The target is an HTH cro/C1-type domain-containing protein from Lacticaseibacillus, or possibly one domain of it. The site of interest is a stretch of helical surface with adjoining loops, and the binder is a nanobody, numbered sequentially along its chain. Every structure and binding change here comes from computer prediction, and none is measured in the lab.

Target: MLQRAAKDVKVSIKNRLNERGMTQREIGKMLGISAQQMSRAVAGASGPRDIEIREQIYKILGMDEKEV

Starting nanobody: QVQLQESGGGLVQAGGSLRLSCAASGHTSSIISMGWFRQAPGKEREFVGAIQLGNGRTSYADSVKDRFTISRDNAKNTVYLEMNNLKPEDTAVYYCAALLVYTSDRGGKNYEMYWGQGTQVTVSS

Here is the predicted structure of the unmutated complex.
């Protein structure tokens, strides 16, 4: 379940970032999300910080958490 | 809504220091983060660093880490970029940025970025 959800999250985030371009990436930088933190969260890591970052990414991208 | 005014740019010799300021005005209560980007001629705009206004946490690009420091004036919506040990590759237009958050009509959150007009920093060798 978590592996499938993590794979779906990675694909959805990648697609949304490509659609929104550099502006969304810059917003992530302003929130203090490092490239490594972003990569871990997008890959579906399960740490409390990874989950928190993924929820912030969802809000930035306008994604419904249940749809991922 | 939000206006950003940069100041403090100029010409400085390599190894020198410079301090930039960015003052926010307007509807500043929605600002959650302020920071700096820079753009050299012929290059893409790149992140320099940011500070979270709620908890004071800072983050920096690897290229400026340990040389640049971001701070804020707690009484005002003003942030500073203290640049030390400057190098010619630091030459760029430096832009202040503010990240705002709004609650949408449906109760979700929307993020928006505002930008200053930029201030030139030139580091001579």
């Amino acid at each position: 379940m978590l592996q499938r959800a993590a794979k779906d999250v990675k694909v959805s985030i990648k697609n949304r970032l490509n659609e929104r371009g550099m502006t969304q990436r810059e917003i992530g930088k302003m929130l203090g999300i490092s490239a490594q933190q972003m990569s871990r969260a997008v890959a579906g890591a399960s740490g409390p910080r990874d989950i928190e970052i993924r929820e912030q990414i969802y809000k930035i991208l306008g994604m419904d958490e249940k749809e991922v | 809504q939000v206006q950003l005014q940069e100041s403090g740019g100029g010409l400085v010799q390599a190894g020198g220091s410079l301090r930039l300021s960015c003052a926010a005005s307007g509807h500043t209560s929605s600002i959650i983060s302020m920071g700096w980007f820079r753009q050299a001629p012929g290059k893409e705009r790149e992140f320099v660093g940011a500070i979270q206004l709620g908890n004071g946490r800072t983050s920096y690009a690897d290229s400026v880490k340990d040389r640049f420091t971001i701070s804020r004036d707690n009484a005002k919506n003003t942030v500073y970029l203290e640049m030390n040990n400057l190098k010619p590759e630091d030459t760029a237009v430096y832009y202040c940025a503010a990240l705002l958050v709004y609650t949408s009509d449906r109760g979700g959150k929307n993020y928006e970025m505002y930008w200053g007009q930029g201030t030139q920093v030139t580091v001579s060798s």

Each design is compared with the parent, the best design so far. Substitutions always refer to the nanobody.

Problem: The starting nanobody has no reliable pose, so its contacts are unknown. What happens with G35R in CDR1, R57M in CDR2 and A97T in CDR3?

Solution: Predicted binding is weaker. The pose remains uncertain, and no single substitution can be blamed.

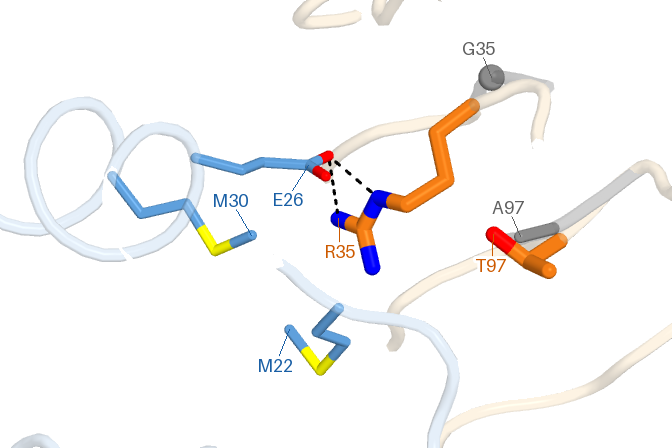
G35R and A97T near target Met22, Glu26 and Met30, with old side chains gray, new ones orange and target residues blue. These views use one predicted model apiece and draw its polar contacts as dashes; the text goes by what most predictions agree on, which may be fewer bonds.

Problem: What does G35A alone do, adding just a methyl group?

Solution: It is predicted to be harmful. Without a dependable pose, contacts cannot say why.

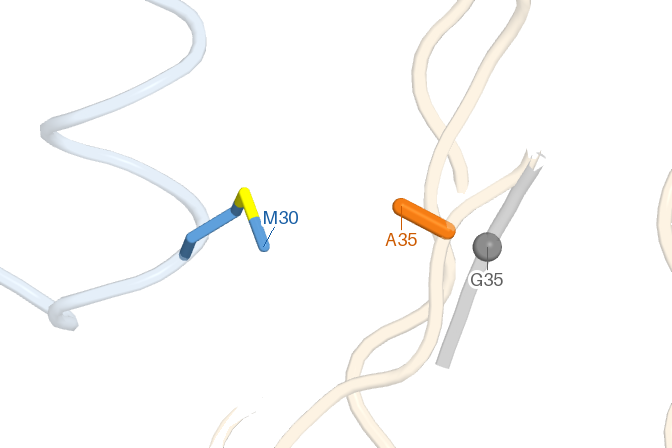
G35A near target Met30.

Problem: S33L replaces a small polar CDR1 residue with a hydrophobic one. How does it fare?

Solution: This is a poorer predicted binder, still without a settled pose. Losing the hydroxyl or adding bulk could be responsible.

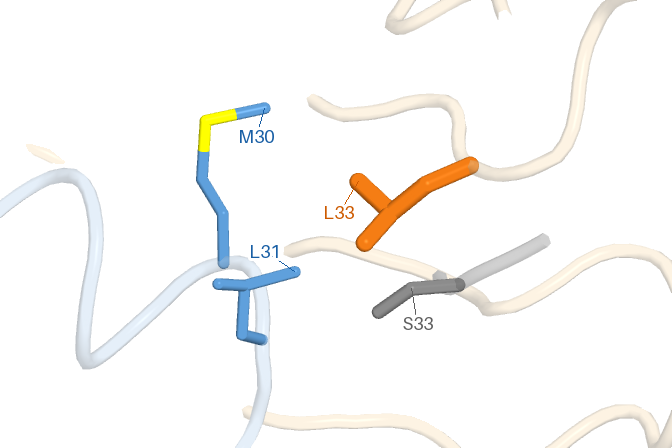
S33L beside target Met30 and Leu31.

Problem: What if R57F exchanges a positive charge in CDR2 for an aromatic ring?

Solution: The design is predicted to bind more weakly. Its placement stays unclear, and so does the reason.

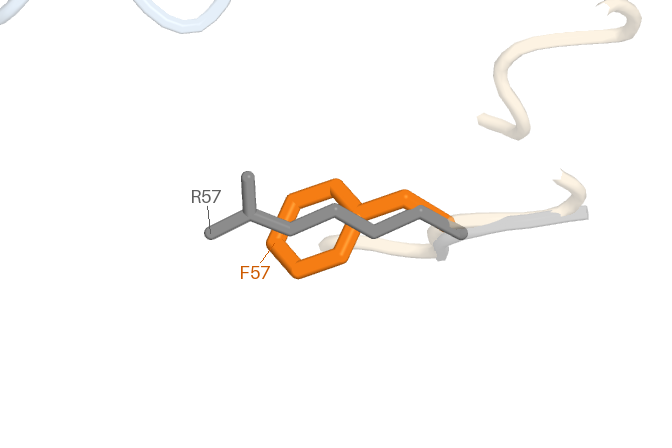
R57F, with no target residue close enough to draw.

Problem: L99F enlarges a hydrophobic side chain in CDR3. What follows?

Solution: Predicted binding is about unchanged, and no reliable pose emerges. The starting nanobody remains the parent.

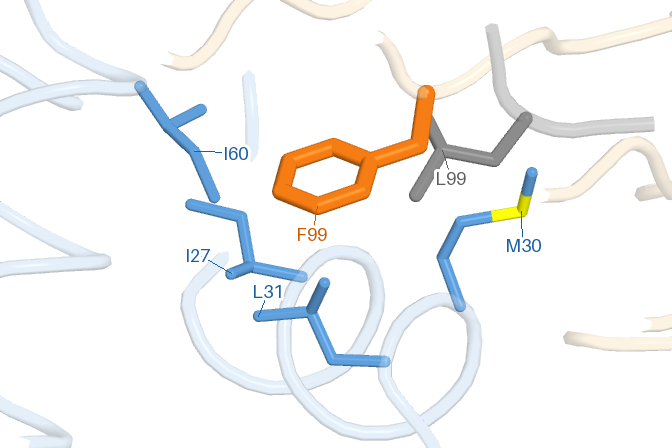
L99F with target Ile27, Met30, Leu31 and Ile60.

Problem: M113F, also in CDR3, trades a flexible hydrophobic chain for a ring. What is the effect?

Solution: Predicted binding is far stronger, and this design becomes the parent. A pose now takes shape, with Phe113 against target Met22, Met30 and Ile60. A rigid, nonpolar ring probably fits this hydrophobic patch well enough to anchor the nanobody.

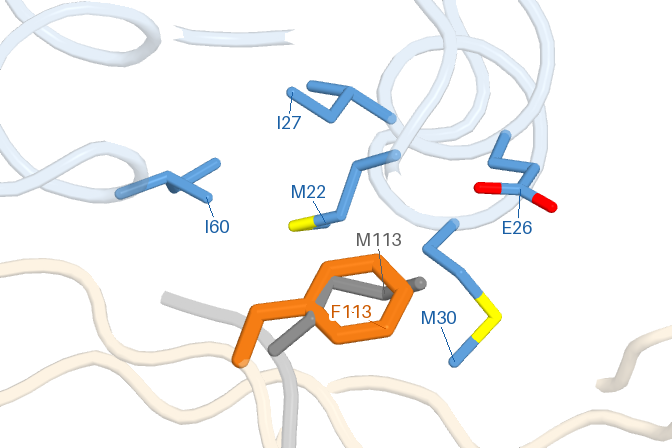
M113F among target Met22, Met30 and Ile60.

Problem: The parent's Gly35 grazes target Met30, Gln52 in CDR2 skims target Lys29 through Gly32, and Leu99 rests on target Met30, Leu31 and Ile60. What do G35S, Q52M and L99M do together?

Solution: They give a much poorer predicted binder with no reliable pose. Disturbing the fit of Leu99 is a plausible cause, but the substitutions cannot be separated.

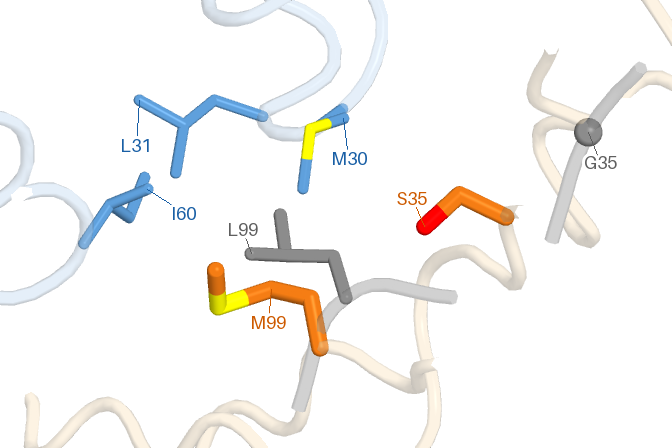
L99M and G35S near target Met30, Leu31 and Ile60.

Problem: In CDR3, Ala98 lightly touches target Met30, while Phe113 covers target Met22, Met30 and Ile60. How do A98L and F113Y compare?

Solution: Predicted binding is weaker. Leu98 still only grazes Met30, and the pose shifts, with Tyr113 leaving Met30 to lie against Gly21, Met22 and Ile60. The nanobody gains contacts elsewhere, but its Tyr111 loses target Leu31. The added hydroxyl may suit the nonpolar patch poorly, though the larger Leu98 could also contribute.

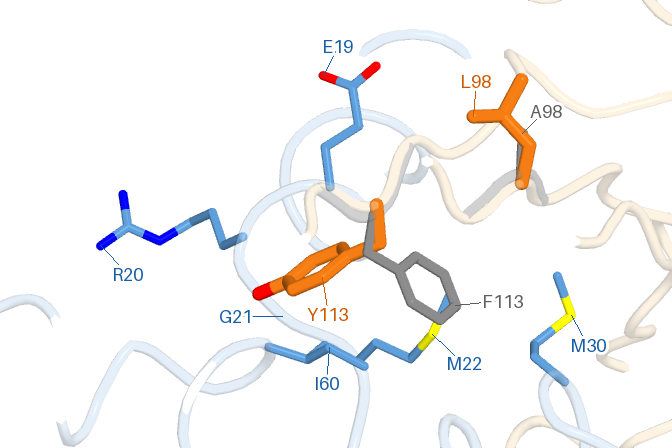
F113Y and A98L near target Gly21, Met22, Met30 and Ile60.

Problem: The nanobody's Ser33 touches target Met30 and hydrogen-bonds to its backbone, and Ala98 and Leu99 also meet that methionine. What comes of S33I, A98K and L99R?

Solution: Predicted binding is far weaker, and the pose becomes uncertain. Isoleucine cannot make serine's side-chain hydrogen bond, and positive charges arrive near a hydrophobic surface. Either could be costly.

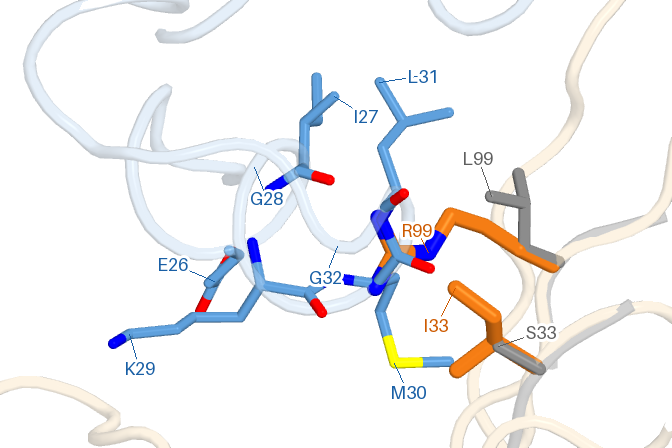
L99R and S33I near target Met30 and Leu31.

Problem: Tyr111 in CDR3 lies against target Leu31, Gln56, Lys59 and Ile60, and hydrogen-bonds to Gln56. What happens when Y111F removes its hydroxyl?

Solution: The substitution is predicted to be very harmful, leaving no dependable pose. Keeping the ring is not enough, which suggests that a polar tip matters at this partly polar part of the site.

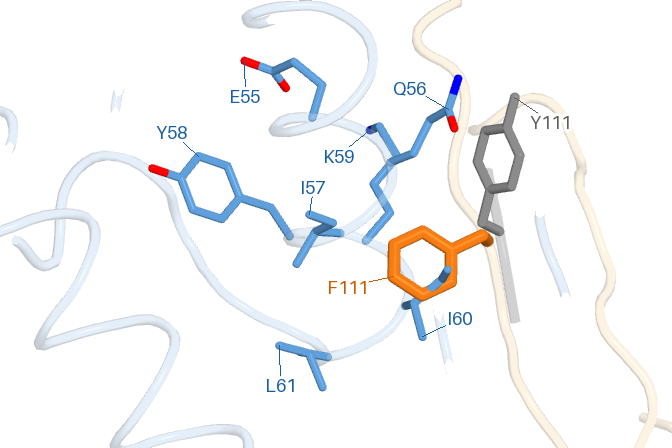
Y111F near target Gln56, Lys59 and Ile60.

Problem: Leu99 and Tyr111 both contact target Leu31 and Ile60. What if L99F enlarges one while Y111T shrinks the other?

Solution: The design is predicted to bind much more weakly and has no settled pose. Threonine probably lacks tyrosine's reach. L99F is neutral in the starting nanobody, but that says little about its effect in this parent.

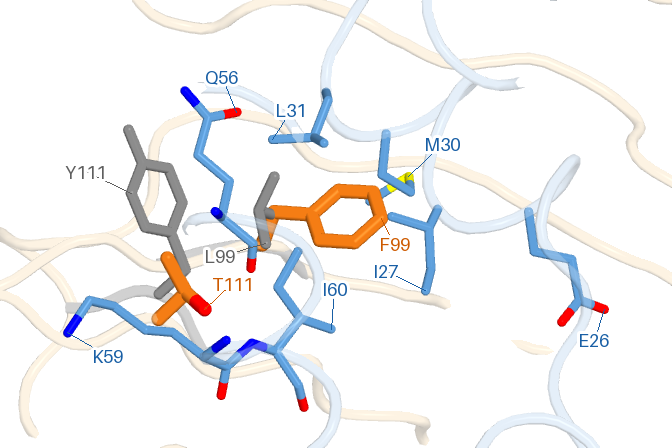
Y111T and L99F near target Met30, Leu31, Gln56 and Ile60.

Problem: Y111D puts a negative charge where tyrosine meets target Gln56 and Lys59. How does that go?

Solution: This is a poorer predicted binder. Asp111 makes no lasting target contact, even with the lysine. The pose shifts, forming other contacts but pulling Phe113 off target Ile60 and framework Phe37 and Arg45 off target Glu26 and Gly21. Aspartate is probably too short and polar to replace the ring's packing.

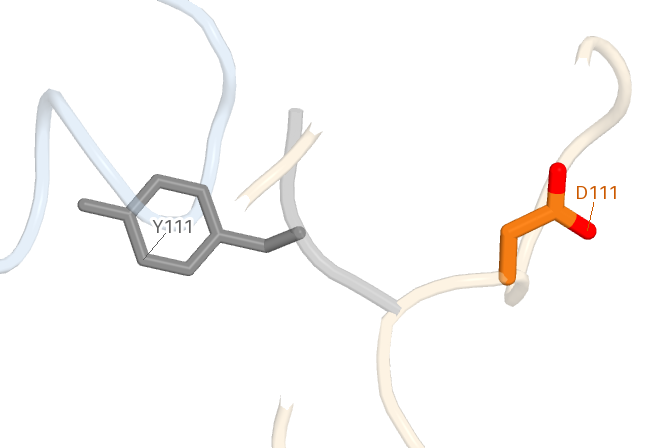
Y111D, with no target residue close enough to draw.

Problem: L99G removes the side chain that rests on target Met30, Leu31 and Ile60. What is the result?

Solution: Predicted binding is much weaker, and the pose is no longer reliable. This lone substitution shows that Leu99 matters in the model, probably because it buries hydrophobic surface, although glycine may also loosen the loop.

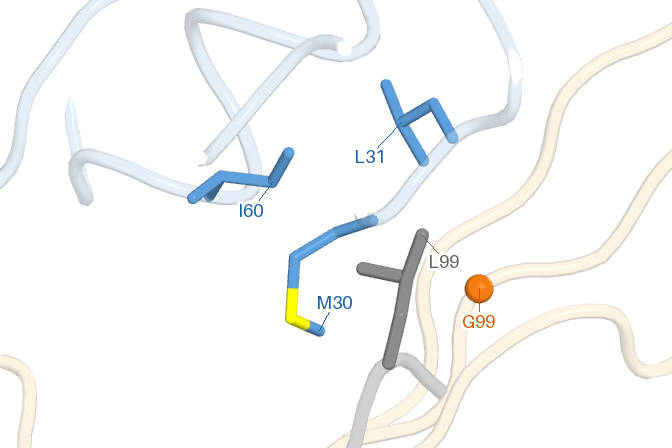
L99G beside target Met30, Leu31 and Ile60.

Problem: Asn110 in CDR3 hydrogen-bonds to target Lys59, which neighboring Tyr111 also touches. What do N110W and Y111W do?

Solution: The pair is predicted to be very harmful, with no trustworthy pose. The bulky rings may crowd the site, and both original polar groups are gone.

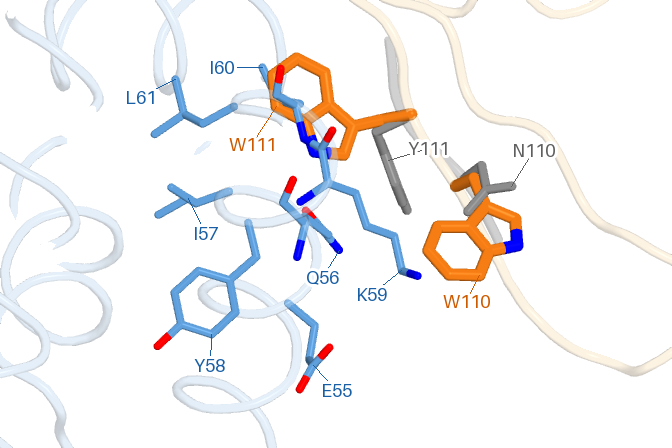
Y111W and N110W near target Gln56, Lys59 and Ile60.

Problem: Ser104 and Arg106 in CDR3 have no steady contact with the target. What is the effect of S104D with R106S?

Solution: The design is predicted to bind more tightly and becomes the parent. Neither new residue makes a steady contact, so direct interactions do not explain the gain. A more negative loop might suit the target's many basic residues, or the loop's shape may change.

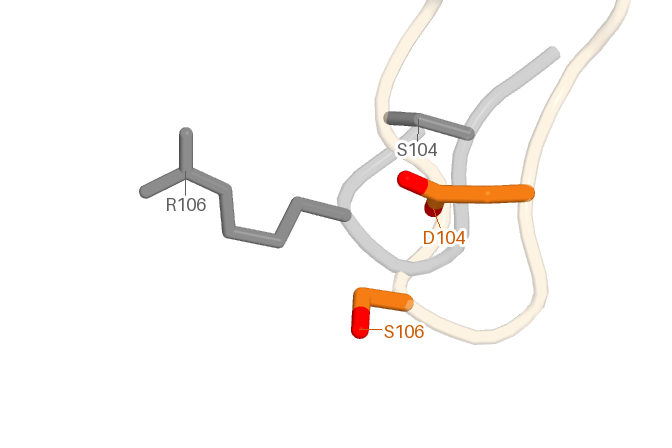
R106S and S104D, with no target residue close enough to draw.

Problem: In this parent, Tyr111 lies against target Leu31, Gln56, Lys59 and Ile60, without a steady hydrogen bond. How does Y111R fare?

Solution: It is a far poorer predicted binder. Arg111 hydrogen-bonds to Gln56 and touches Lys59, but gives up Leu31 and Ile60. A hydrogen bond apparently cannot replace that hydrophobic packing, and a positive charge beside lysine may add a penalty.

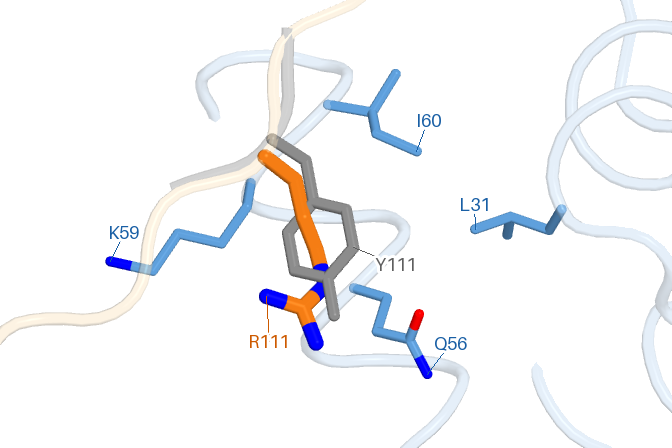
Y111R with target Leu31, Gln56, Lys59 and Ile60.

Problem: Ile32 in CDR1, Leu53 in CDR2 and Glu112 in CDR3 all lack steady target contacts. What follows from I32L, L53W and E112P?

Solution: Predicted binding is stronger, and all three pass into the new parent. Leu32 just brushes target Leu31, which Tyr111 no longer rests on, while Trp53 and Pro112 make no lasting contact. These contacts hardly explain the gain. Proline might stiffen the loop between Tyr111 and Phe113, but its effect is not isolated.

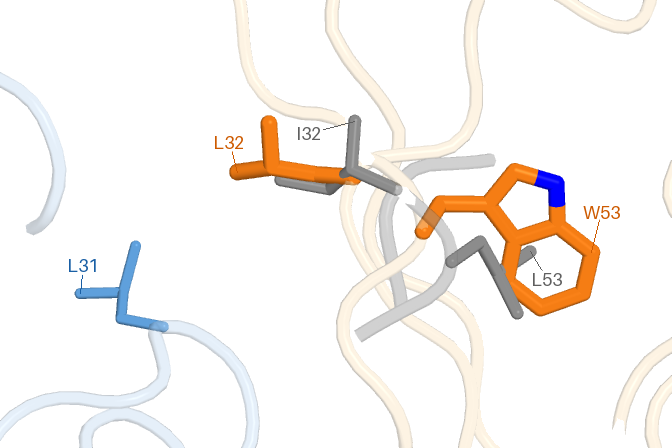
I32L and L53W, with target Leu31.

Problem: Ala50 in CDR2 grazes target Lys29 and Met30, and Phe113 sits on target Met22, Met30 and Ile60. What happens with A50S and F113Q?

Solution: The design is predicted to bind far more weakly. Ser50 hydrogen-bonds to the backbone of Lys29 and Met30, but Gln113 keeps only Met22. The pose shifts, and despite new contacts elsewhere, Tyr111 loses target Gln56 and Lys59. Replacing the hydrophobic anchor with an amide is the likeliest cause, though A50S may share the blame.

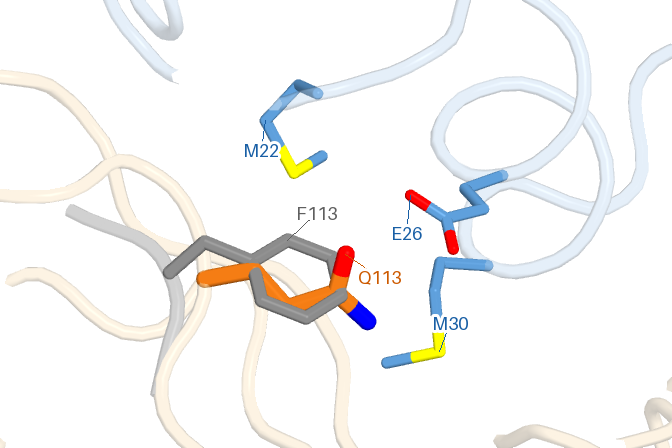
F113Q near target Met22, Glu26 and Met30.

Problem: The nanobody's Leu32 brushes target Leu31, and Leu99 rests on target Met30, Leu31 and Ile60. What do L32V and L99M do?

Solution: Predicted binding is much weaker. Val32 has no steady contact, Met99 keeps Leu31 and Ile60 but loses Met30, and Phe113 comes off Ile60. Leucine's branched shape may fill this space better than methionine does, although L99M is never tested alone.

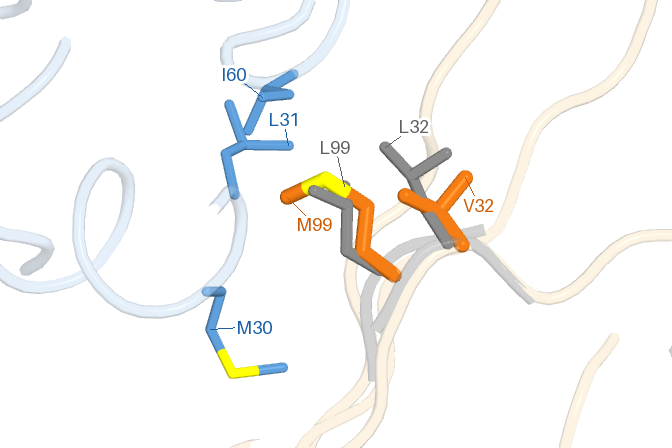
L99M and L32V near target Met30, Leu31 and Ile60.

The best design overall carries M113F, S104D, R106S, I32L, L53W and E112P. It is a far better predicted binder than the start, with a confidently modelled interface.

Final nanobody: QVQLQESGGGLVQAGGSLRLSCAASGHTSSILSMGWFRQAPGKEREFVGAIQWGNGRTSYADSVKDRFTISRDNAKNTVYLEMNNLKPEDTAVYYCAALLVYTDDSGGKNYPFYWGQGTQVTVSS

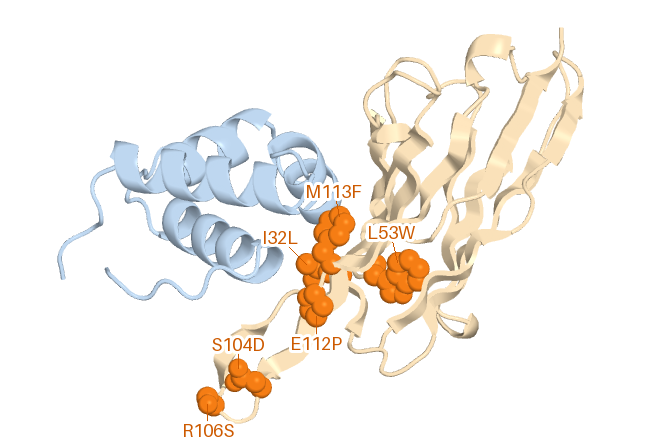
The final complex, with the target pale blue, the nanobody pale orange and side chains that differ from the start as orange spheres.

The predictions favor a binder that covers the target's hydrophobic patch of Met22, Met30, Leu31 and Ile60. CDR3 does most of this, with a nonpolar ring at Phe113, a branched hydrophobic side chain at Leu99 and a small Ala97 against Met30. At position 111 they favor tyrosine, which lies across target Gln56, Lys59 and Ile60 and outperforms every replacement tried.

Around this core, the nanobody's Ser33 and Gln52 hydrogen-bond to the backbone of target Met30, and Arg57 to that of Gly32. In the framework, Arg45 forms a salt bridge with target Glu26 and a hydrogen bond to the Gly21 backbone, Phe37 and Trp115 rest on Glu26, and Phe47 meets Lys29. These framework contacts are modelled but not tested by substitution.

The predictions argue against polar groups at 113, against removing the side chain at 99 or giving it a charge, and against trading hydrophobic packing for extra hydrogen bonds. They favor keeping these core residues and varying loop positions that have no steady target contact.